# Reading a nanobody interface on a Ralstonia DUF2314 protein

The starting design is a 112-residue nanobody set against a DUF2314 domain-containing protein from Ralstonia, possibly just one domain of it. Every structure and outcome here is computed by a prediction model, and none has been confirmed by experiment.

Target: MFLFWRKKKAEPPTASPEEPLFVRVHDQDEEMMHAHARASASLDQFVTHLQRPGGHICAAKLRLNDPESSERLGEQRFVNLWLAPIQQDSLGNVFRGQFFEVPKELAQWYRVGQARQFTRDDIVDWFVNDAGLMHGAFTLRVVRERLAESKRAEFDRHTGVVQWADDGAGSHSK

Starting design: EVQLVESGGGLVQAGGSLRLSCVASGIILSRHVMAWYRQPPGNERDWVATIMLGHPSYADSVKGRFTVSRDNAKNTLYLQMNSLEPEDTATYYCWDFNSGIWGQGTLVTVSS

This is the structural model for those sequences.
């Protein structure tokens, strides 16, 4: 069982100009909290997609310890990183994935291509991209809405999104 | 059945360029996580680059010199290698993370 330090409420970090698209979600405001809550409430849907055969990509966003920022600031700090593709252990509720995007300042702790095991409790967002139909990705939806229009095309190319799936009662605002 | 066939390797002088191809069959390449690995003579296989959806990532040793891409119409993965160094000498392999299948490899030799 992996144990992670639980984060107390803290100021959200600001995105850097060179931040990779998948890593830039650091906000802890109300909109992001709602997105994380939607992700938590829908994890069974994510698991169902993981068990489905076919050519679709499943990813999970994990809350991870940020040792550099924690030491520098003198308090527990976290970073969220995406792993893909995700596989589930056939014996239970253990998941495995690889980091595919890591900022350079975190490279001594987390590396692209590094495999990591985790459980449902570690997952703070998820997505499934099925030939451009994007399920989940609740924090990514928030990030995209905050991007300038000129940057959304690049975001869509990187994430492969063509259409956002309607996964429930619907987001009331985009 | 999944097959991956690499091509485009050869002998090149330092500073030169090559483009490798990996033709896939039995999968829709754009729906998978695809990667390039390389195995230098007498050494273990090292990760080079991955492409997932529209997002490429690279090992530090090749950033800025190598570019991974794909042509969905041809179901082909590419690795454009520029500013080649003798240390890039290796057999290069295409890898499909989703199926676990490797290609047979293509040899790249960079002479000084």
């Amino acid at each position: 069982m992996f144990l992670f330090w639980r984060k107390k409420k803290a100021e959200p970090p600001t995105a850097s100009p060179e931040e990779p698209l998948f890593v830039r979600v650091h906000d802890q405001d109300e909109e992001m909290m709602h997105a994380h809550a939607r992700a938590s409430a829908s994890l069974d849907q994510f698991v169902t997609h993981l068990q489905r055969p076919g050519g679709h990509i499943c990813a999970a966003k994990l809350r991870l310890n940020d040792p550099e920022s924690s030491e520098r600031l003198g308090e527990q700090r976290f970073v969220n990183l995406w792993l893909a593709p995700i596989q589930q252990d056939s014996l239970g509720n253990v998941f495995r994935g690889q980091f595919f995007e890591v900022p350079k300042e975190l490279a001594q702790w987390y590396r692209v291509g590094q495999a990591r095991q985790f459980t449902r409790d570690d997952i703070v967002d998820w997505f499934v991209n099925d030939a451009g139909l994007m399920h989940g990705a609740f924090t990514l939806r928030v990030v995209r809405e905050r991007l300038a229009e000129s940057k959304r095309a690049e975001f869509d190319r990187h994430t492969g999104v063509v259409q956002w799936a309607d996964d429930g009662a619907g987001s009331h605002s985009k | 059945e999944v097959q991956l066939v690499e091509s485009g390797g050869g002998l090149v002088q330092a500073g030169g360029s090559l483009r490798l191809s990996c033709v896939a069959s039995g999968i829709i390449l754009s729906r998978h996580v695809m990667a390039w690995y390389r195995q230098p003579p007498g050494n273990e296989r090292d990760w080079v680059a991955t492409i997932m959806l529209g997002h490429p990532s690279y090992a530090d040793s090749v950033k800025g010199r190598f570019t991974v891409s794909r042509d969905n119409a041809k179901n082909t993965l590419y690795l454009q290698m520029n500013s080649l160094e003798p240390e890039d000498t290796a057999t290069y392999y295409c890898w499909d993370f989703n199926s676990g299948i490797w290609g047979q490899g293509t040899l790249v030799t960079v002479s000084s």

Numbering runs sequentially along each chain, and edits always refer to the binder.

The binder's CDR2 loop lays Met52 and Leu53 against target Ile57 and its neighbours, while its Gly54 forms backbone hydrogen bonds with target Arg157 and His158, in a helix. Binder His55 and Ser57 reach the loop carrying target Phe100 and Glu101. From CDR1, Arg31 makes a salt bridge to target Asp130 and Val33 touches target Ile57 and Pro85. From CDR3, Phe97 rests on target Pro85 and Gln98.

## CDR2 and the neighbouring loops

Problem: What does round 1 do with Arg31 to Lys, Leu53 to Phe and Ser57 to Gly?

Solution: It is predicted to weaken binding greatly, and no reliable pose emerges. Arg31's salt bridge, Leu53's packing and Ser57's hydrogen bond to the backbone of target Phe100 are all disturbed at once, so the cause is unresolved.

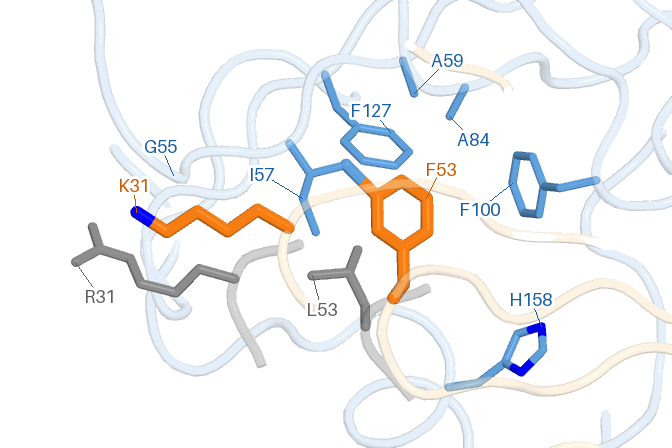
Leu53 to Phe and Arg31 to Lys near target Gly55, Ile57 and Phe127, with old side chains gray, new ones orange and target residues blue. Dashes in these pictures mark polar contacts in a single prediction; the text follows the consensus of the predictions, so the two can differ.

Problem: How does round 2 fare with Gly54 to Ser, Ser57 to Arg and Phe97 to Tyr?

Solution: It is expected to enhance affinity, and all three edits enter the running best. The pose shifts. Arg57 reaches target Glu18 and Val112 and forms a salt bridge with Glu101, while Tyr97 adds a hydrogen bond to target Gln98. These polar gains may outweigh the backbone bonds lost at binder position 54.

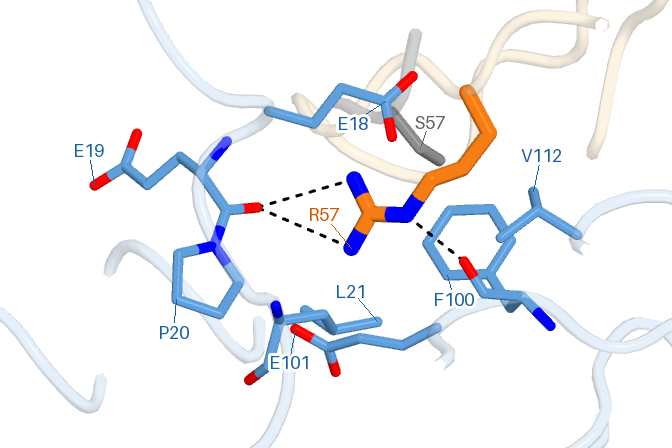
Ser57 to Arg beside target Glu18, Phe100, Glu101 and Val112.

Problem: What follows in round 3 from Arg57 to Ser, Tyr97 to Phe and Gly100 to Phe?

Solution: The design is far superior by the score and becomes the running best, with all three edits kept. The pose moves again. Ser57 gives up the salt bridge but still bonds to the backbone of target Phe100. Phe97 extends its packing to target Phe100 and Gly113, and the binder's new Phe100 lies on target Gln98, where glycine made no steady contact. Binder Ser54 now has a backbone bond with target His158. Broader packing plausibly explains the gain.

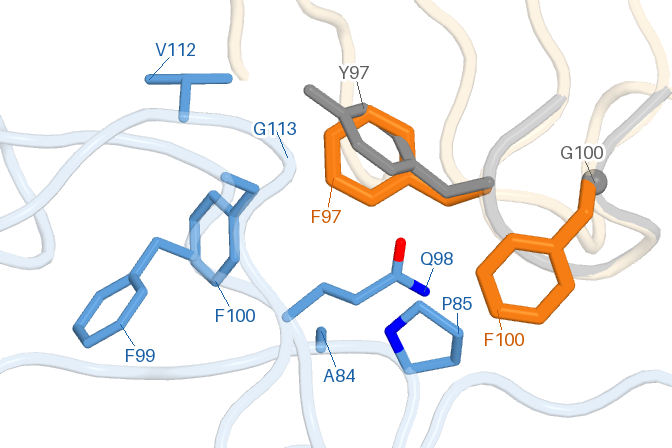
Tyr97 to Phe and Gly100 to Phe near target Pro85, Gln98 and Phe100, with the old binder laid onto the new pose.

## The target's strands and helix

Problem: Round 4 brings Leu53 to Phe, Pro56 to His and Phe97 to Gln. What happens?

Solution: The edits are predicted to destabilize the complex severely. Phe53 loses leucine's contact with target Phe127, and His56 finds no steady partner. Gln97 bonds to the backbone of target Ala84 but leaves Phe100 and Gly113, probably a poor exchange for aromatic packing.

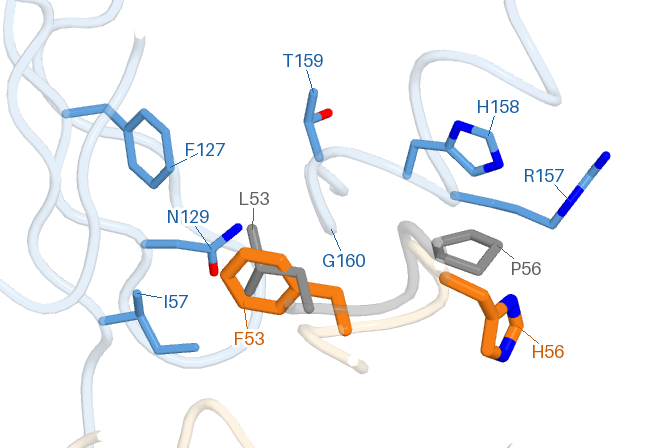
Leu53 to Phe and Pro56 to His near target Ile57, Phe127 and His158.

Problem: What about Ser54 to Asp, Ser57 to Thr and Asn98 to Val in round 5?

Solution: Predicted binding is badly impaired. Asp54 keeps the backbone bond to target His158 while leaning on Arg157 instead, and Thr57 and Val98 keep their predecessors' partners. The contacts do not explain so large a loss.

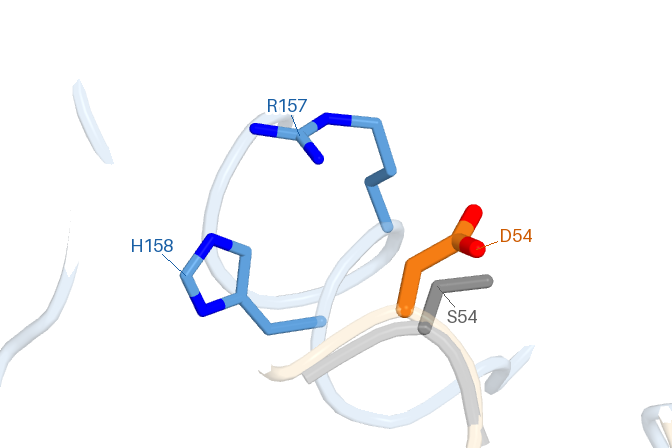
Ser54 to Asp beside target Arg157 and His158.

Problem: Where do Val33 to Phe, Leu53 to Gln and Asn98 to Tyr take round 6?

Solution: Expected affinity falls sharply, with no dependable pose. Binder Val33 and Asn98 both sat against target Pro85, where two new rings may crowd. Glutamine also brings a polar group to leucine's largely hydrophobic site.

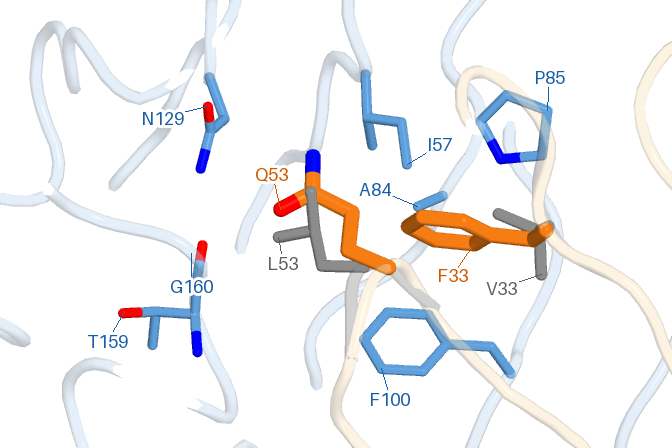
Val33 to Phe and Leu53 to Gln, laid onto the earlier pose near target Ile57, Ala84 and Pro85.

Problem: How do Val33 to Ile, Ser54 to Leu and Phe97 to Tyr perform in round 7?

Solution: They are far inferior to the running best by the score. Ile33 and Tyr97 retain the old contacts, but Leu54 trades the backbone bond with target His158 for packing on Arg157. Binder Leu53 also slips off target Phe127, suggesting a less well seated CDR2.

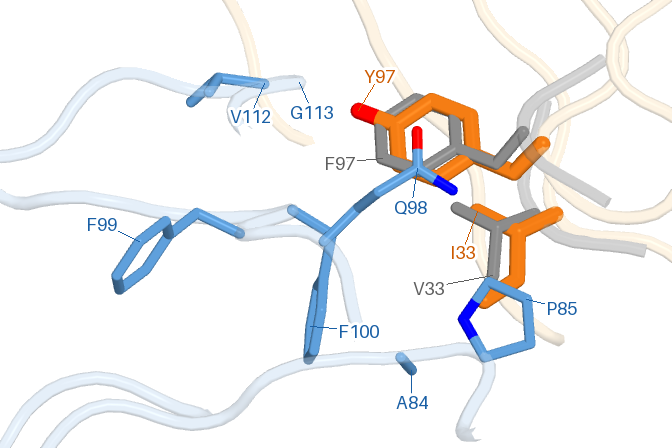
Phe97 to Tyr and Val33 to Ile near target Ala84, Pro85 and Gln98.

## The rim and centre of the interface

Problem: What comes of Arg31 to Tyr, Leu53 to Thr and Phe100 to Ser in round 8?

Solution: A large weakening of binding is predicted. The pose shifts, and none of the new residues holds a steady contact. Binder Ser54 loses its bond to target His158, and binder Asp60 its salt bridge to target Lys104. Threonine may be too short and polar to replace leucine.

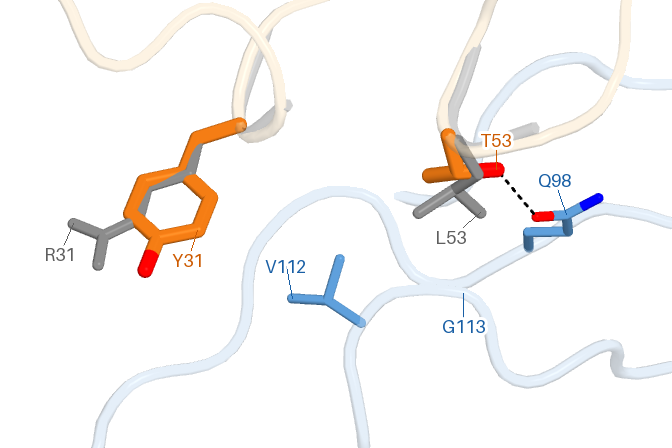
Leu53 to Thr and Arg31 to Tyr, with target Gln98, Val112 and Gly113 drawn and the old binder laid onto the new pose.

Problem: Round 9 tries Arg31 to Pro, Ser54 to Thr and Asn98 to Leu. With what result?

Solution: The complex is predicted to be strongly destabilized, and its pose is uncertain. The old residues touched target Gly55, His158 and Pro85, respectively. Proline may constrain CDR1, but no edit can be singled out.

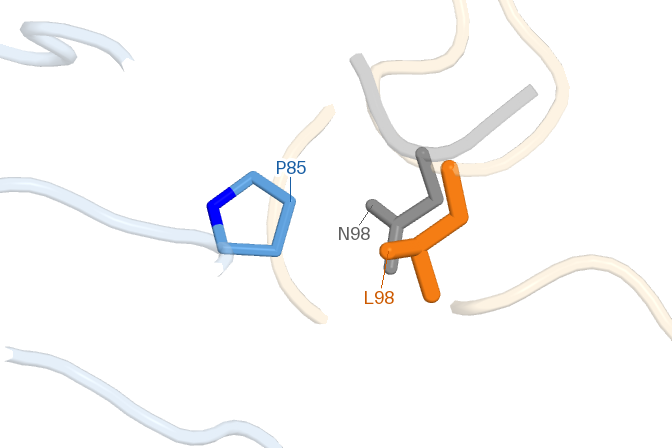
Asn98 to Leu, laid onto the earlier pose beside target Pro85.

Problem: What is the effect of His32 to Lys, Leu53 to Gly and Phe97 to Leu in round 10?

Solution: They are expected to reduce affinity steeply, and the model cannot place the binder with confidence. His32 only grazed target Ile57, so the likelier costs are removing the side chain that lay across target Ile57 and Phe127 and replacing the ring on target Pro85.

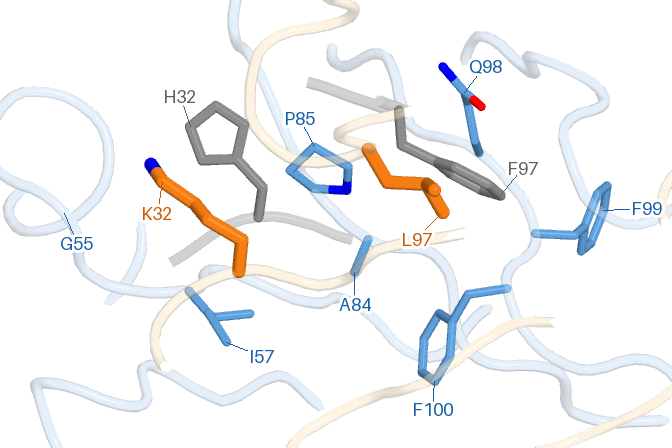
Phe97 to Leu and His32 to Lys near target Ile57, Pro85 and Gln98.

Problem: How does round 11 turn out with Thr50 to Met, Leu53 to Arg and Ser54 to Asp?

Solution: It is far inferior by the score and lacks a trustworthy pose. Thr50 had packed on target Phe100, where methionine needs more room. Arg53 would bring a charge next to target Ile57 and Phe127, probably an unfavorable match.

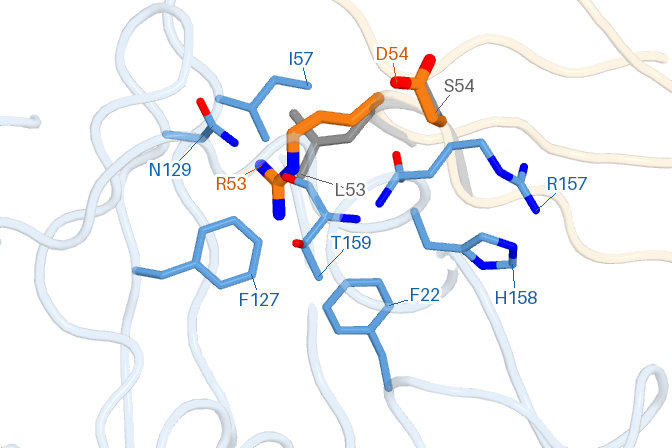
Leu53 to Arg and Ser54 to Asp, laid onto the earlier pose near target Ile57, Phe127 and His158.

## CDR3 and the CDR2 turn

Problem: What do Arg31 to Ser, Phe97 to Ile and Phe100 to Asn do in round 12?

Solution: They are predicted to impair binding, though less severely than round 11. Ser31 still touches target Gly55. Ile97 holds target Pro85 and Gln98 but misses Phe100 and Gly113, and binder Asn100 has no steady contact. Reduced CDR3 packing may be the cost, along with CDR2's lost contact with target Phe22.

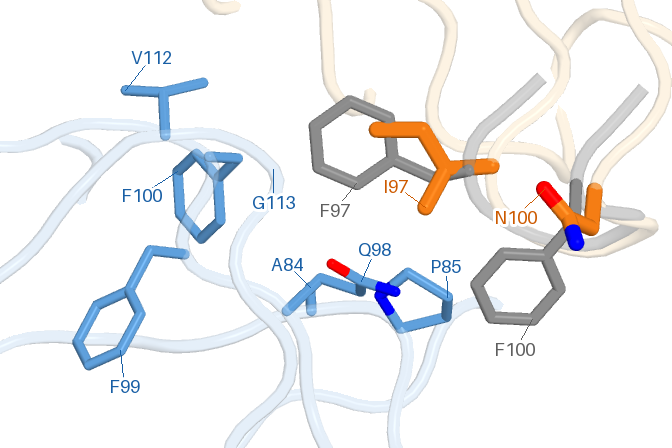
Phe97 to Ile and Phe100 to Asn near target Pro85, Gln98 and Phe100.

Problem: And Leu53 to Ile, Ser54 to Tyr and Ser57 to Thr in round 13?

Solution: Expected affinity drops a long way. Thr57 keeps serine's contacts, but Ile53 misses target Phe127 and Tyr54 packs on target Arg157 without the His158 backbone bond. Even leucine's isomer may have the wrong shape here.

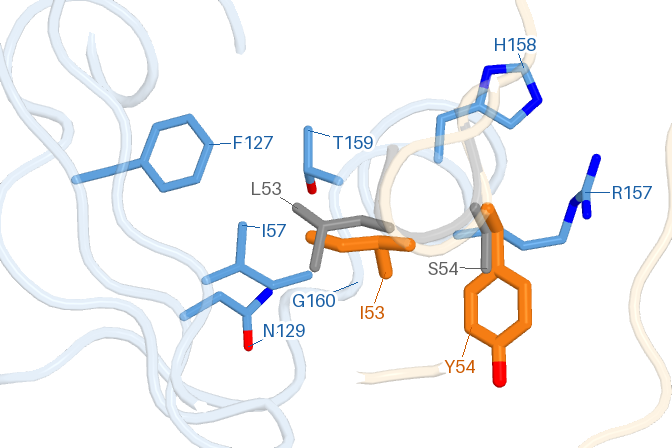
Leu53 to Ile and Ser54 to Tyr near target Phe127, Arg157 and His158.

Problem: What does round 14 yield with Val33 to Thr, Ser57 to Asn and Phe97 to Tyr?

Solution: Binding is predicted to weaken drastically, and no convincing pose forms. Tyr97 kept its contacts in round 7, so suspicion leans toward a polar Thr33 against target Ala84 and Pro85, or Asn57 disturbing the bond to target Phe100.

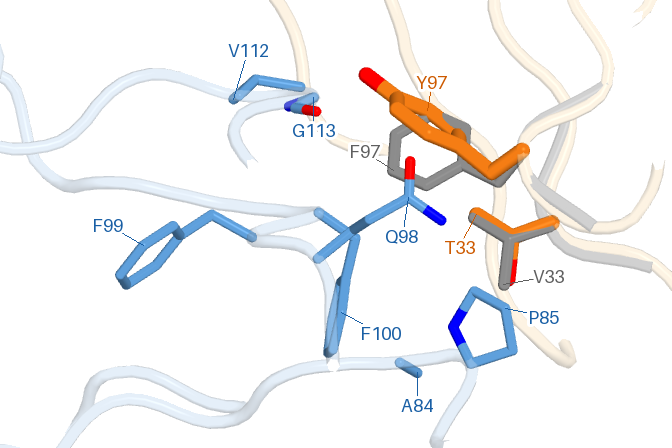
Phe97 to Tyr and Val33 to Thr, laid onto the earlier pose near target Ala84, Pro85 and Gln98.

Problem: How do Leu53 to Pro, Ser54 to Gly and Phe100 to Gly play out in round 15?

Solution: The score places them far below the running best, with the pose unresolved. Both glycines were present in the starting design, which points tentatively to proline. It could distort the turn and is unlikely to span target Ile57, Phe127 and Thr159 as leucine does.

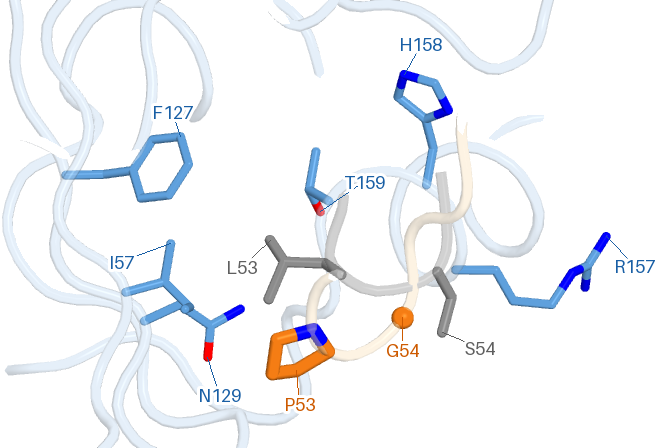
Leu53 to Pro and Ser54 to Gly near target Ile57, Phe127 and His158.

Problem: What results from Arg31 to Leu, Ser54 to Tyr and Phe100 to Leu in round 16?

Solution: Predicted binding is essentially unchanged, and the running best stays. Leu31 still meets target Gly55, while binder Leu100 only brushes target Gln98. Unlike in round 13, Tyr54 keeps the backbone bond with target His158, and it adds packing on Gly160. Position 54 can apparently take a large ring in the right company.

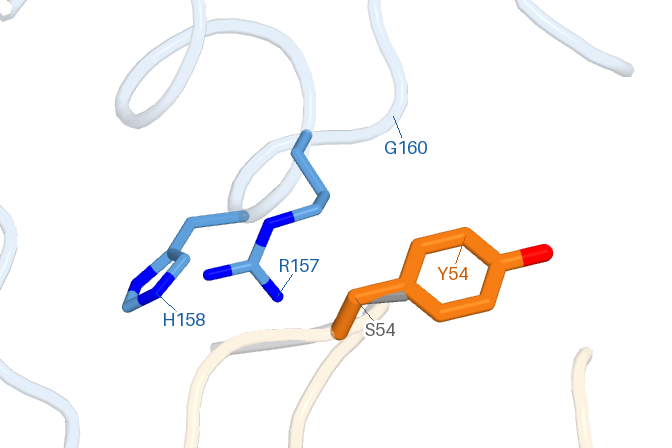
Ser54 to Tyr beside target Arg157, His158 and Gly160.

Problem: What happens in round 17 with His32 to Arg, Met52 to Leu and His55 to Gly?

Solution: The edits are predicted to destabilize the complex heavily, leaving no credible pose. Met52 had packed among target Phe22, Ile57, Phe100 and Phe127, and His55 had hydrogen-bonded to target Glu101 and His158. Losing methionine's reach and the histidine ring plausibly undermines the core.

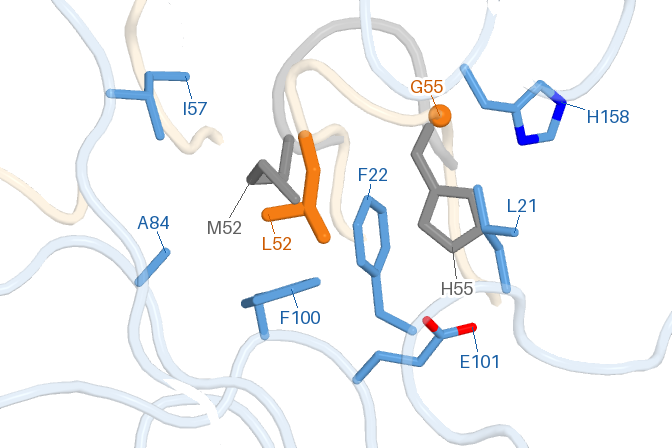
Met52 to Leu and His55 to Gly, laid onto the earlier pose near target Phe22, Phe100, Glu101 and His158.

## The whole interface

The best design overall comes from round 3. It is far superior to the start by the score, has a confidently predicted interface, and differs only by Gly54 to Ser and Gly100 to Phe.

Final design: EVQLVESGGGLVQAGGSLRLSCVASGIILSRHVMAWYRQPPGNERDWVATIMLSHPSYADSVKGRFTVSRDNAKNTLYLQMNSLEPEDTATYYCWDFNSFIWGQGTLVTVSS

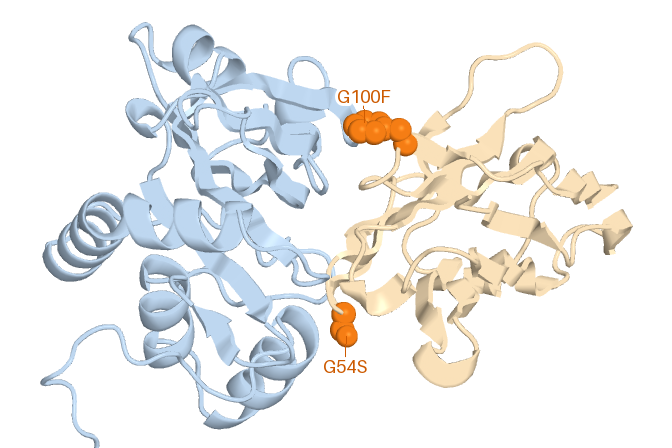
The final complex, with the target pale blue, the binder pale orange and the side chains that differ from the start as orange spheres.

Because edits came in groups, the preferences at single positions are inferences. The predictions favor a hydrophobic CDR2 core, with Met52 among the target's aromatic rings and Leu53 across target Ile57 and Phe127. Beside it, they favor a backbone bond from binder position 54 to target His158, His55 bonding to target Glu101 and His158, and a small Ser57 at the backbone of target Phe100.

Over the target's strands, they favor a compact Val33 and an aromatic Phe97 on target Pro85 and Gln98, with a bulky hydrophobic side chain at binder position 100. Binder positions 31 and 54 appear to allow some variety. The changes to avoid are replacing Leu53, which lowered the score in every combination tried, giving up the ring at binder position 55 or 97, and crowding target Pro85.